The target was ribose 5-phosphate isomerase B from bacteria.

Target sequence: MGRVLIGNDHGAVELKQRIVRHLEKRGFTVVNRGVNSDDAVDYPDIAQDVCEEFLAARHAEEDSFDFAILACGTGIGVSISANKIHGIRCALPQNIFSARMAREHNDVNVLAFGGRVEYAEPVEAMLDAYIDSRPEGGRHANRVRKIMELEE

Starting nanobody, numbered sequentially along the chain: DVQLVESGGGLVQPGGSLRLSCAASGFTLSKYYMGWFRQAPGKEREFIGGITSRSGYTYYAVSVKGRFTISRDNSKNTLYLQMNSLRPEDTAVYYCAALKRVSHLDEKGFDYWGQGTLVTVSS

Predicted starting complex, target first:
């Protein structure tokens, strides 16, 4: 069972706590690099810290993370920030279907959520759909390659 | 403008220790992901470890984990590599490198490189 890296700004402290509890129940080790209080932080800094560590750990194999999670007030800002970092494919899923597709079609490595967002389906269920899915090969793998080529 | 200068290389016996320094000028070292690489004769350059920019977390290749330690001194704008329990296989030119934008952590992703310092591990 794997490791998950999570970061949040002050707008998502309670959501992050829910996510950590859920992932631990699923047997993950969760490394928390976000804030645990209402003290304001700049979400692009959090996104940079998390994405940088995620990529750095990938080379260490024994310390690598299965995926990372970012959360802010809406999730939008951290998703934009994360996607500016080369090597990152960040999704902002809104329901179980989009969370599943993020894994299956786009081989997403970072999920973004909003702490002030009222989701139609629980974030825990969206996480399960992502976790229980696997990247599809074939044409989807080719398109992921093209997505990554846009950074070049 | 931007320079990275490695120092501290030399000849050391197997099992010995050596500390390399990488002095940065023209930029603030802690704003960048910094890495150490090495290249043995006839081999490709190998990533051996790095330190994250803001938070300072360190990560290591399996081949050096537990033996090498990366640190930095922000007041001196200097990156360090402490090498312990050295083996003949550690013989290489050691390079420090800076990543201007967070990206792939292989050789192609790093923007700035030092000139290298030779470490020889031999009886």
């Amino acid at each position: 069972m794997g490791r998950v890296l999570i970061g949040n700004d002050h707008g998502a402290v309670e959501l992050k706590q829910r996510i950590v509890r859920h992932l631990e129940k699923r047997g993950f080790t969760v490394v928390n690099r976000g804030v645990n209080s209402d003290d304001a932080v700049d979400y692009p800094d959090i996104a940079q810290d998390v994405c940088e560590e995620f990529l750095a750990a990938r080379h260490a194999e024994e310390d690598s993370f299965d995926f990372a999670i970012l959360a802010c007030g809406t999730g939008i800002g951290v998703s934009i920030s994360a996607n500016k970092i080369h090597g990152i494919r960040c999704a902002l899923p809104q329901n179980i279907f989009s969370a599943r597709m993020a894994r299956e079609h786009n081989d997403v490595n970072v999920l973004a959520f909003g702490g002030r967002v009222e989701y139609a389906e629980p974030v825990e269920a969206m996480l399960d759909a992502y976790i229980d899915s696997r990247p599809e090969g074939g044409r989807h793998a080719n398109r992921v390659r093209k997505i990554m080529e846009l950074e070049e | 403008d931007v320079q990275l200068v490695e120092s501290g290389g030399g000849l050391v016996q197997p099992g010995g220790s050596l500390r390399l320094s990488c002095a940065a000028s023209g930029f603030t070292l802690s704003k960048y992901y910094m890495g150490w690489f090495r290249q043995a004769p006839g081999k490709e350059r190998e990533f051996i470890g790095g330190i994250t920019s803001r938070s300072g977390y360190t990560y290591y290749a399996v081949s050096v984990k537990g033996r090498f330690t990366i640190s930095r001194d922000n007041s001196k704008n200097t990156l360090y590599l402490q090498m312990n329990s050295l083996r003949p296989e550690d013989t290489a030119v050691y390079y420090c490198a800076a990543l201007k934008r967070v990206s792939h952590l292989d050789e192609k992703g790093f923007d700035y490189w030092g000139q290298g310092t030779l470490v020889t591990v031999s009886s």

All structures and binding effects described here came from computation rather than measurement.

## Trial 1: S53F

Binder S53, in CDR2, hydrogen-bonded to target E52 through both side chain and backbone. The S53F mutation was predicted to worsen binding greatly. The variant could not be placed reliably on the target, possibly because phenylalanine removed the hydroxyl and forced a large ring into a close polar contact. The starting sequence remained the working design.

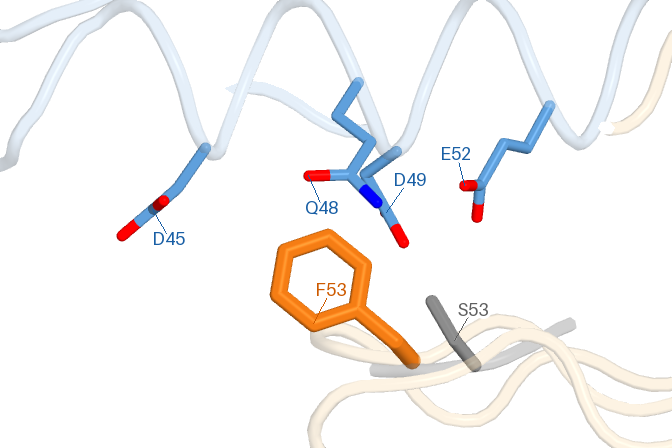
Binder S53F beside target D45, Q48, D49 and E52, with the old side chain gray, the new one orange and target residues blue. Here and below, any dashes link polar atoms that lie close in one sampled model; the text counts only contacts that most of the models share.

## Trial 2: R101K

Binder R101, in CDR3, rested against target H86. In the R101K variant, the predicted interaction with the target was preserved. Lysine made no lasting contact, which suggested that the arginine contact contributed little. The mutation was not carried forward.

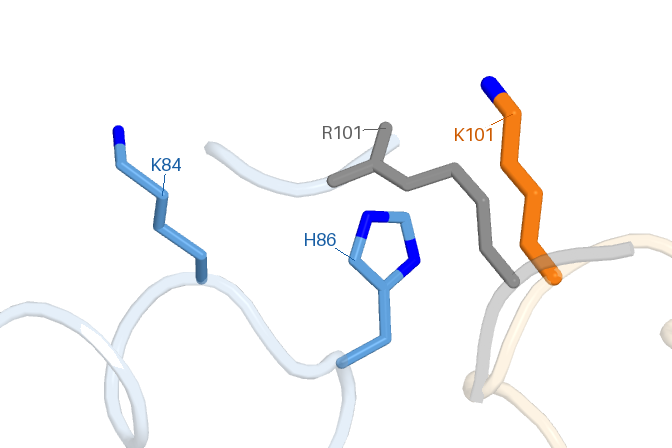
Binder R101K with target K84 and H86.

## Trial 3: Y33K

Binder Y33, in CDR1, lay against target E52 and A56. With Y33K in place, the nanobody was expected to bind far more weakly. No dependable binding mode emerged, and Y33 was retained. A flexible, positive side chain apparently could not replace the ring's packing, even beside a glutamate.

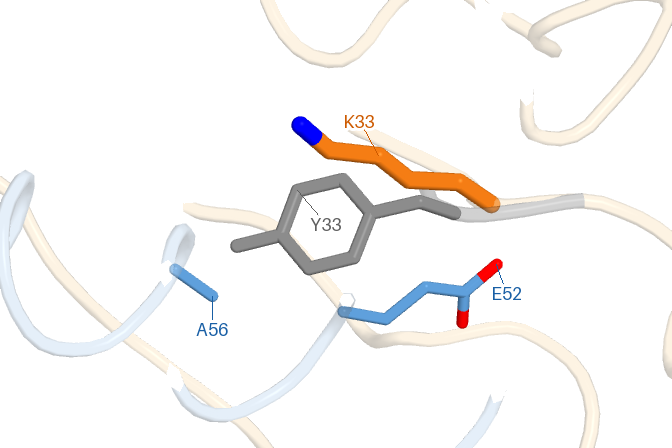
Binder Y33K with target E52 and A56.

## Trial 4: S53N

S53N put an amide in place of the binder hydroxyl that bonded to target E52. This mutation worsened predicted binding and was dropped. Asparagine kept the hydrogen bonds to target E52 and also bonded to Q48, but contacts shifted elsewhere. Despite some gains, binder V102 lost target E52, and binder L105 lost target L55 and A56. The larger residue may have altered how CDR3 was seated.

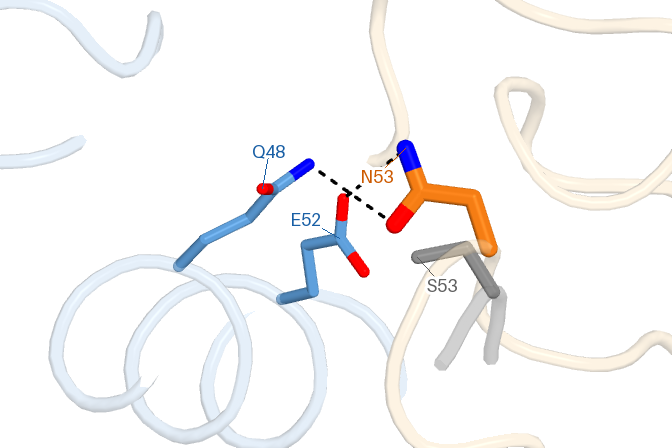
Binder S53N with target Q48 and E52.

## Trial 5: T52E

Binder T52, in CDR2, touched the target's E52. In the T52E variant, the computed interaction was greatly weakened. The model gave no reliable complex, so threonine stayed. A longer, negative side chain probably fitted poorly beside the target's acidic helix, through crowding, repulsion or both.

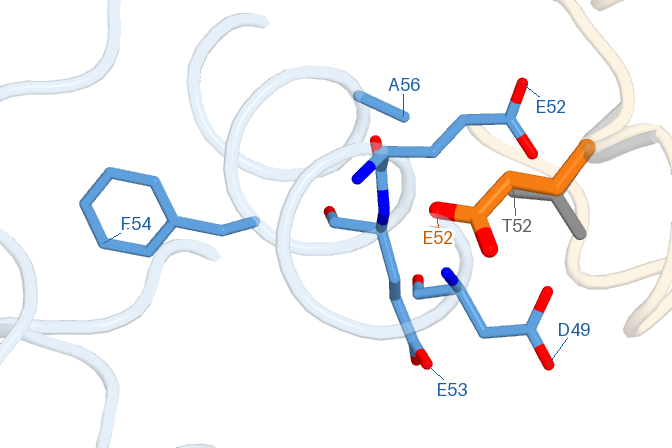
Binder T52E, laid onto the earlier design's pose, with target D49, E52, E53, F54 and A56.

## Trial 6: Y57V

Binder Y57, in CDR2, hydrogen-bonded to target R33 and lay against both R33 and E53. With Y57V in place, the nanobody was predicted to bind better. Valine kept only the contact with target E53, so the contacts alone did not explain the gain, although a compact side chain may have let the loop settle more easily. Y57V entered the working design.

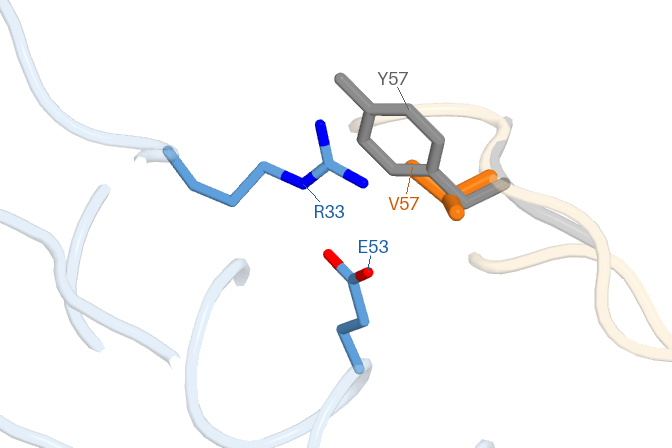
Binder Y57V with target R33 and E53.

## Trial 7: R54Q

Binder R54, in CDR2, formed salt bridges with target D45 and D49 and also touched Q48. Mutation to glutamine sharply reduced predicted binding and was not kept. Binder Q54 still reached both aspartates, and it and S55 formed new hydrogen bonds to target D49, but the salt bridges were gone. More distant contacts also lapsed, including that of binder F47 with target H59. Neutral hydrogen bonding seemed a poor substitute for a positive charge at this acidic patch.

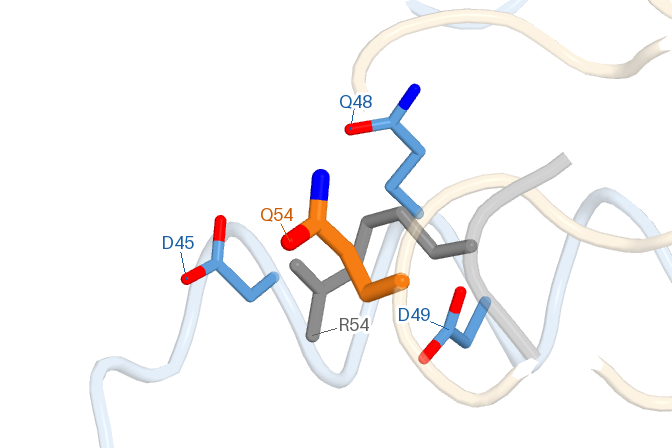
Binder R54Q with target D45, Q48 and D49.

## Trial 8: S55T

Binder S55, in CDR2, only grazed target D49. In the S55T variant, the modelled interaction was strengthened. Threonine packed against that aspartate, probably because its extra methyl group filled a small gap without sacrificing the hydroxyl. S55T joined Y57V in the working design.

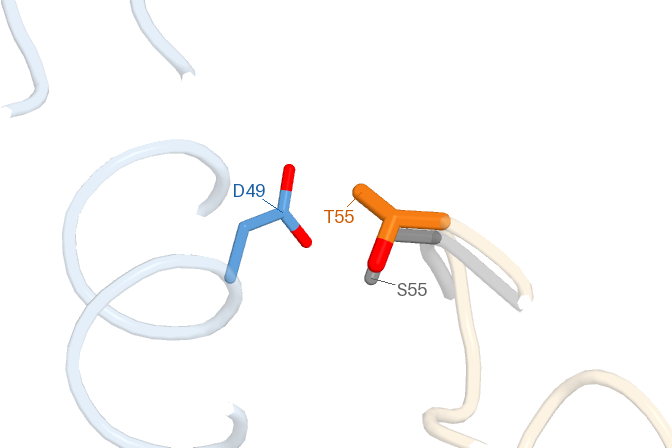
Binder S55T with target D49.

## Trial 9: K31S

Binder K31, in CDR1, had no persistent contact with the target. With K31S in place, the nanobody was expected to bind about as well as before. Serine likewise found no partner, consistent with a position outside the interface. The working design kept K31.

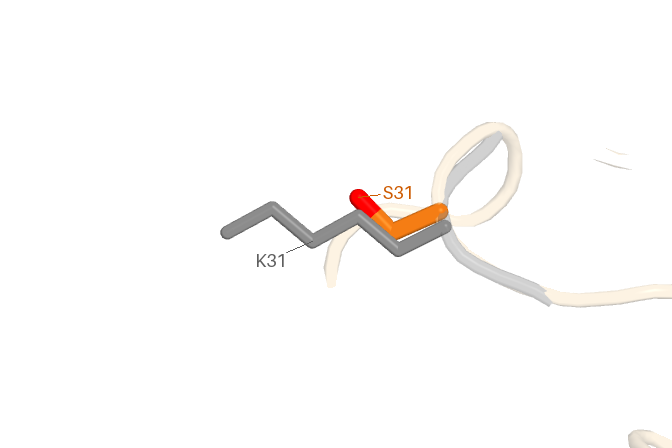
Binder K31S, with no target residue near enough to be drawn.

## Trial 10: T52L

In the working design, binder T52 sat against target E52 and E53. The T52L mutation lowered predicted affinity and was set aside. Leucine reached target A56 as well, but the target's E52 lost its contact with binder Y33 and its backbone hydrogen bond with binder S53. Binder L105 also left target L55. The added bulk appeared to gain local contact by displacing useful neighbours.

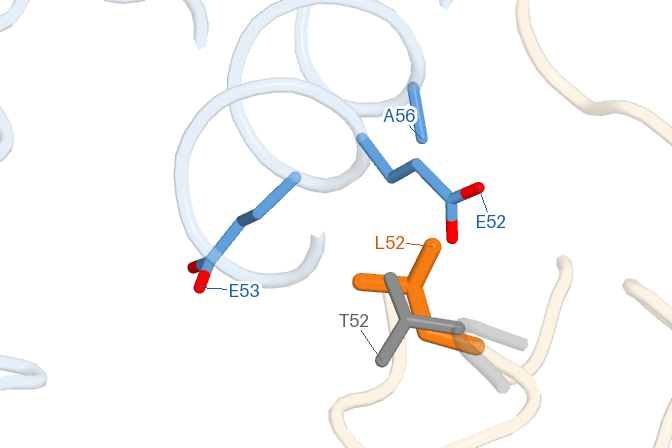
Binder T52L with target E52, E53 and A56.

## Trial 11: L105F

Binder L105, in CDR3, leaned on target L55. In the L105F variant, the predicted interaction became stronger. Phenylalanine covered target L55, A56 and H59 and made a backbone hydrogen bond with H59, while binder H104 gained packing and a hydrogen bond with target H86. The broader ring probably matched this largely nonpolar patch better and helped position the loop. L105F was added to the working design.

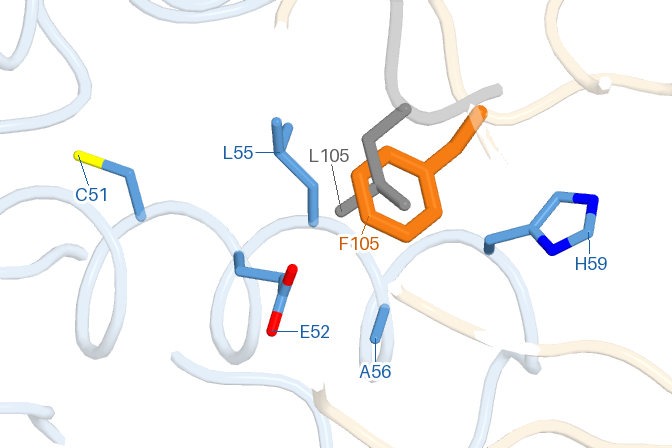
Binder L105F with target C51, E52, L55, A56 and H59.

## Trial 12: T55S

Binder T55 packed against target D49, and T55S restored the original serine. With this reversion in place, the nanobody was predicted to bind less well. Serine again only brushed the aspartate, and target H86 lost its hydrogen bond with binder H104 while gaining contact with binder V102. The result supported a role for the threonine methyl group, and T55 was retained.

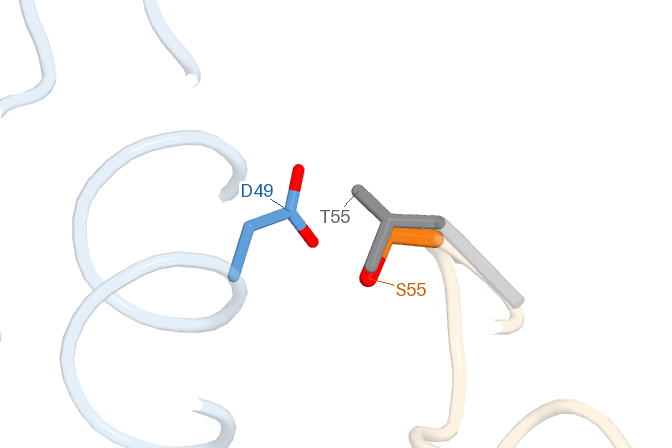
Binder T55S with target D49.

## Trial 13: Y33L

The ring of binder Y33 still spanned target E52 and A56. Mutation to leucine caused a large fall in computed binding and was discarded. Leucine touched target E52 but not A56. Binder R101 and V102 picked up contacts, but framework contacts with target A60 and E62 were lost, as was the hydrogen bond from binder H104 to target H86. Together with Y33K, this suggested that the site needed the reach and flat shape of tyrosine.

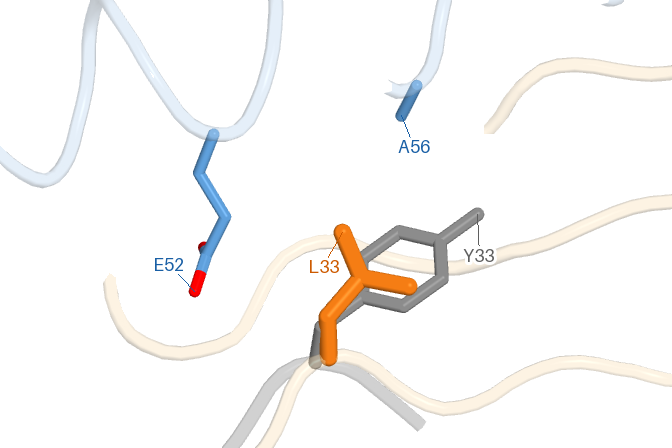
Binder Y33L with target E52 and A56.

## Trial 14: F105Y

Binder F105 lay across target L55, A56 and H59, with a backbone hydrogen bond to H59. In the F105Y variant, the modelled interaction was much weaker. Tyrosine kept that bond but packed only against target L55. The framework contacts also shifted: binder Y59 gained target A60 and D63, whereas binder F47 lost A60 and binder K65 lost its salt bridge to target E62. The added hydroxyl may have been too bulky or too polar for the patch, and F105 stayed.

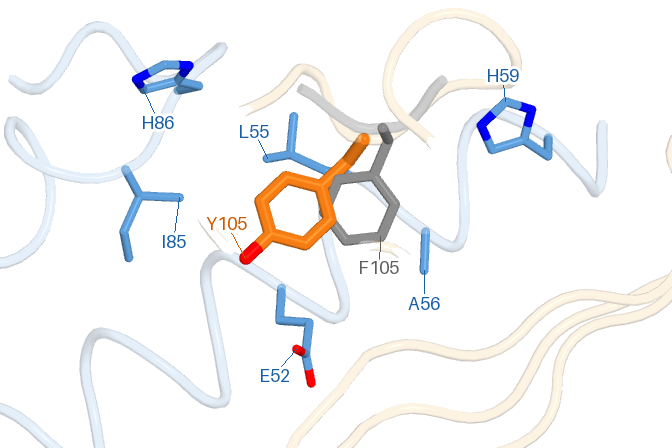
Binder F105Y with target E52, L55, A56, H59, I85 and H86.

## Trial 15: T52K

Binder T52 now contacted target E53. With T52K in place, the nanobody was expected to bind far worse. No trustworthy arrangement of the complex was found, although lysine's charge complemented the nearby acids, and the mutation was not kept. Since acidic, nonpolar and basic replacements had all fared worse than threonine, limited room was the likeliest shared cause.

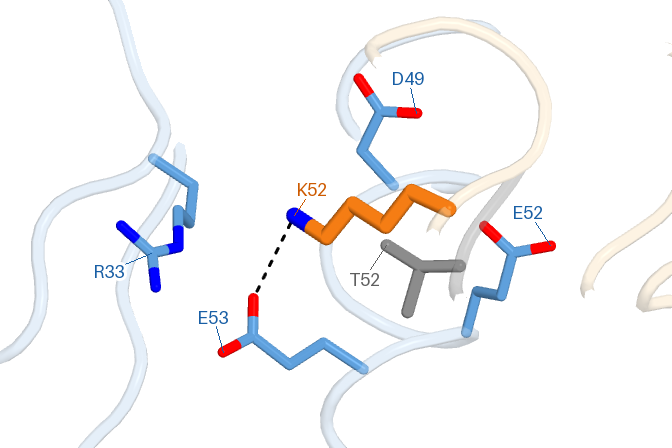
Binder T52K with target R33, D49, E52 and E53.

## Final design and target preferences

The best design carried S55T, Y57V and L105F. It was predicted to bind far better than the starting nanobody, and its interface was modelled with confidence.

Final sequence: DVQLVESGGGLVQPGGSLRLSCAASGFTLSKYYMGWFRQAPGKEREFIGGITSRTGVTYYAVSVKGRFTISRDNSKNTLYLQMNSLRPEDTAVYYCAALKRVSHFDEKGFDYWGQGTLVTVSS

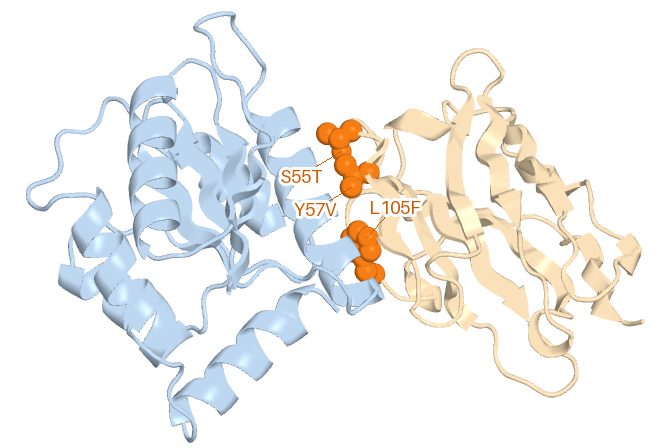
The whole final complex, with the target pale blue, the binder pale orange and the side chains that differ from the start as orange spheres.

Along the target's acidic helix, the predictions favored a positive charge flanked by small polar residues. Binder R54 paired with target D45 and D49, binder S53 hydrogen-bonded to target Q48 and E52, and binder T55 rested on target D49. Compact, branched side chains, T52 and V57, were preferred against target E53.

Around target L55, A56 and H59, the predictions favored aromatic rings, namely tyrosine at binder position 33 and phenylalanine at 105. Binder F47, Y59, K65 and H104 completed the modelled interface, with K65 bridging to target E62 and D63 and H104 bonding to target H86, but these positions were not varied. Binder positions 31 and 101 tolerated the substitutions tried.

The predictions argued against larger side chains at binder positions 52 and 53, loss of the charge at 54, a return to serine at 55, replacement of the ring at 33, and a hydroxyl on the ring at 105.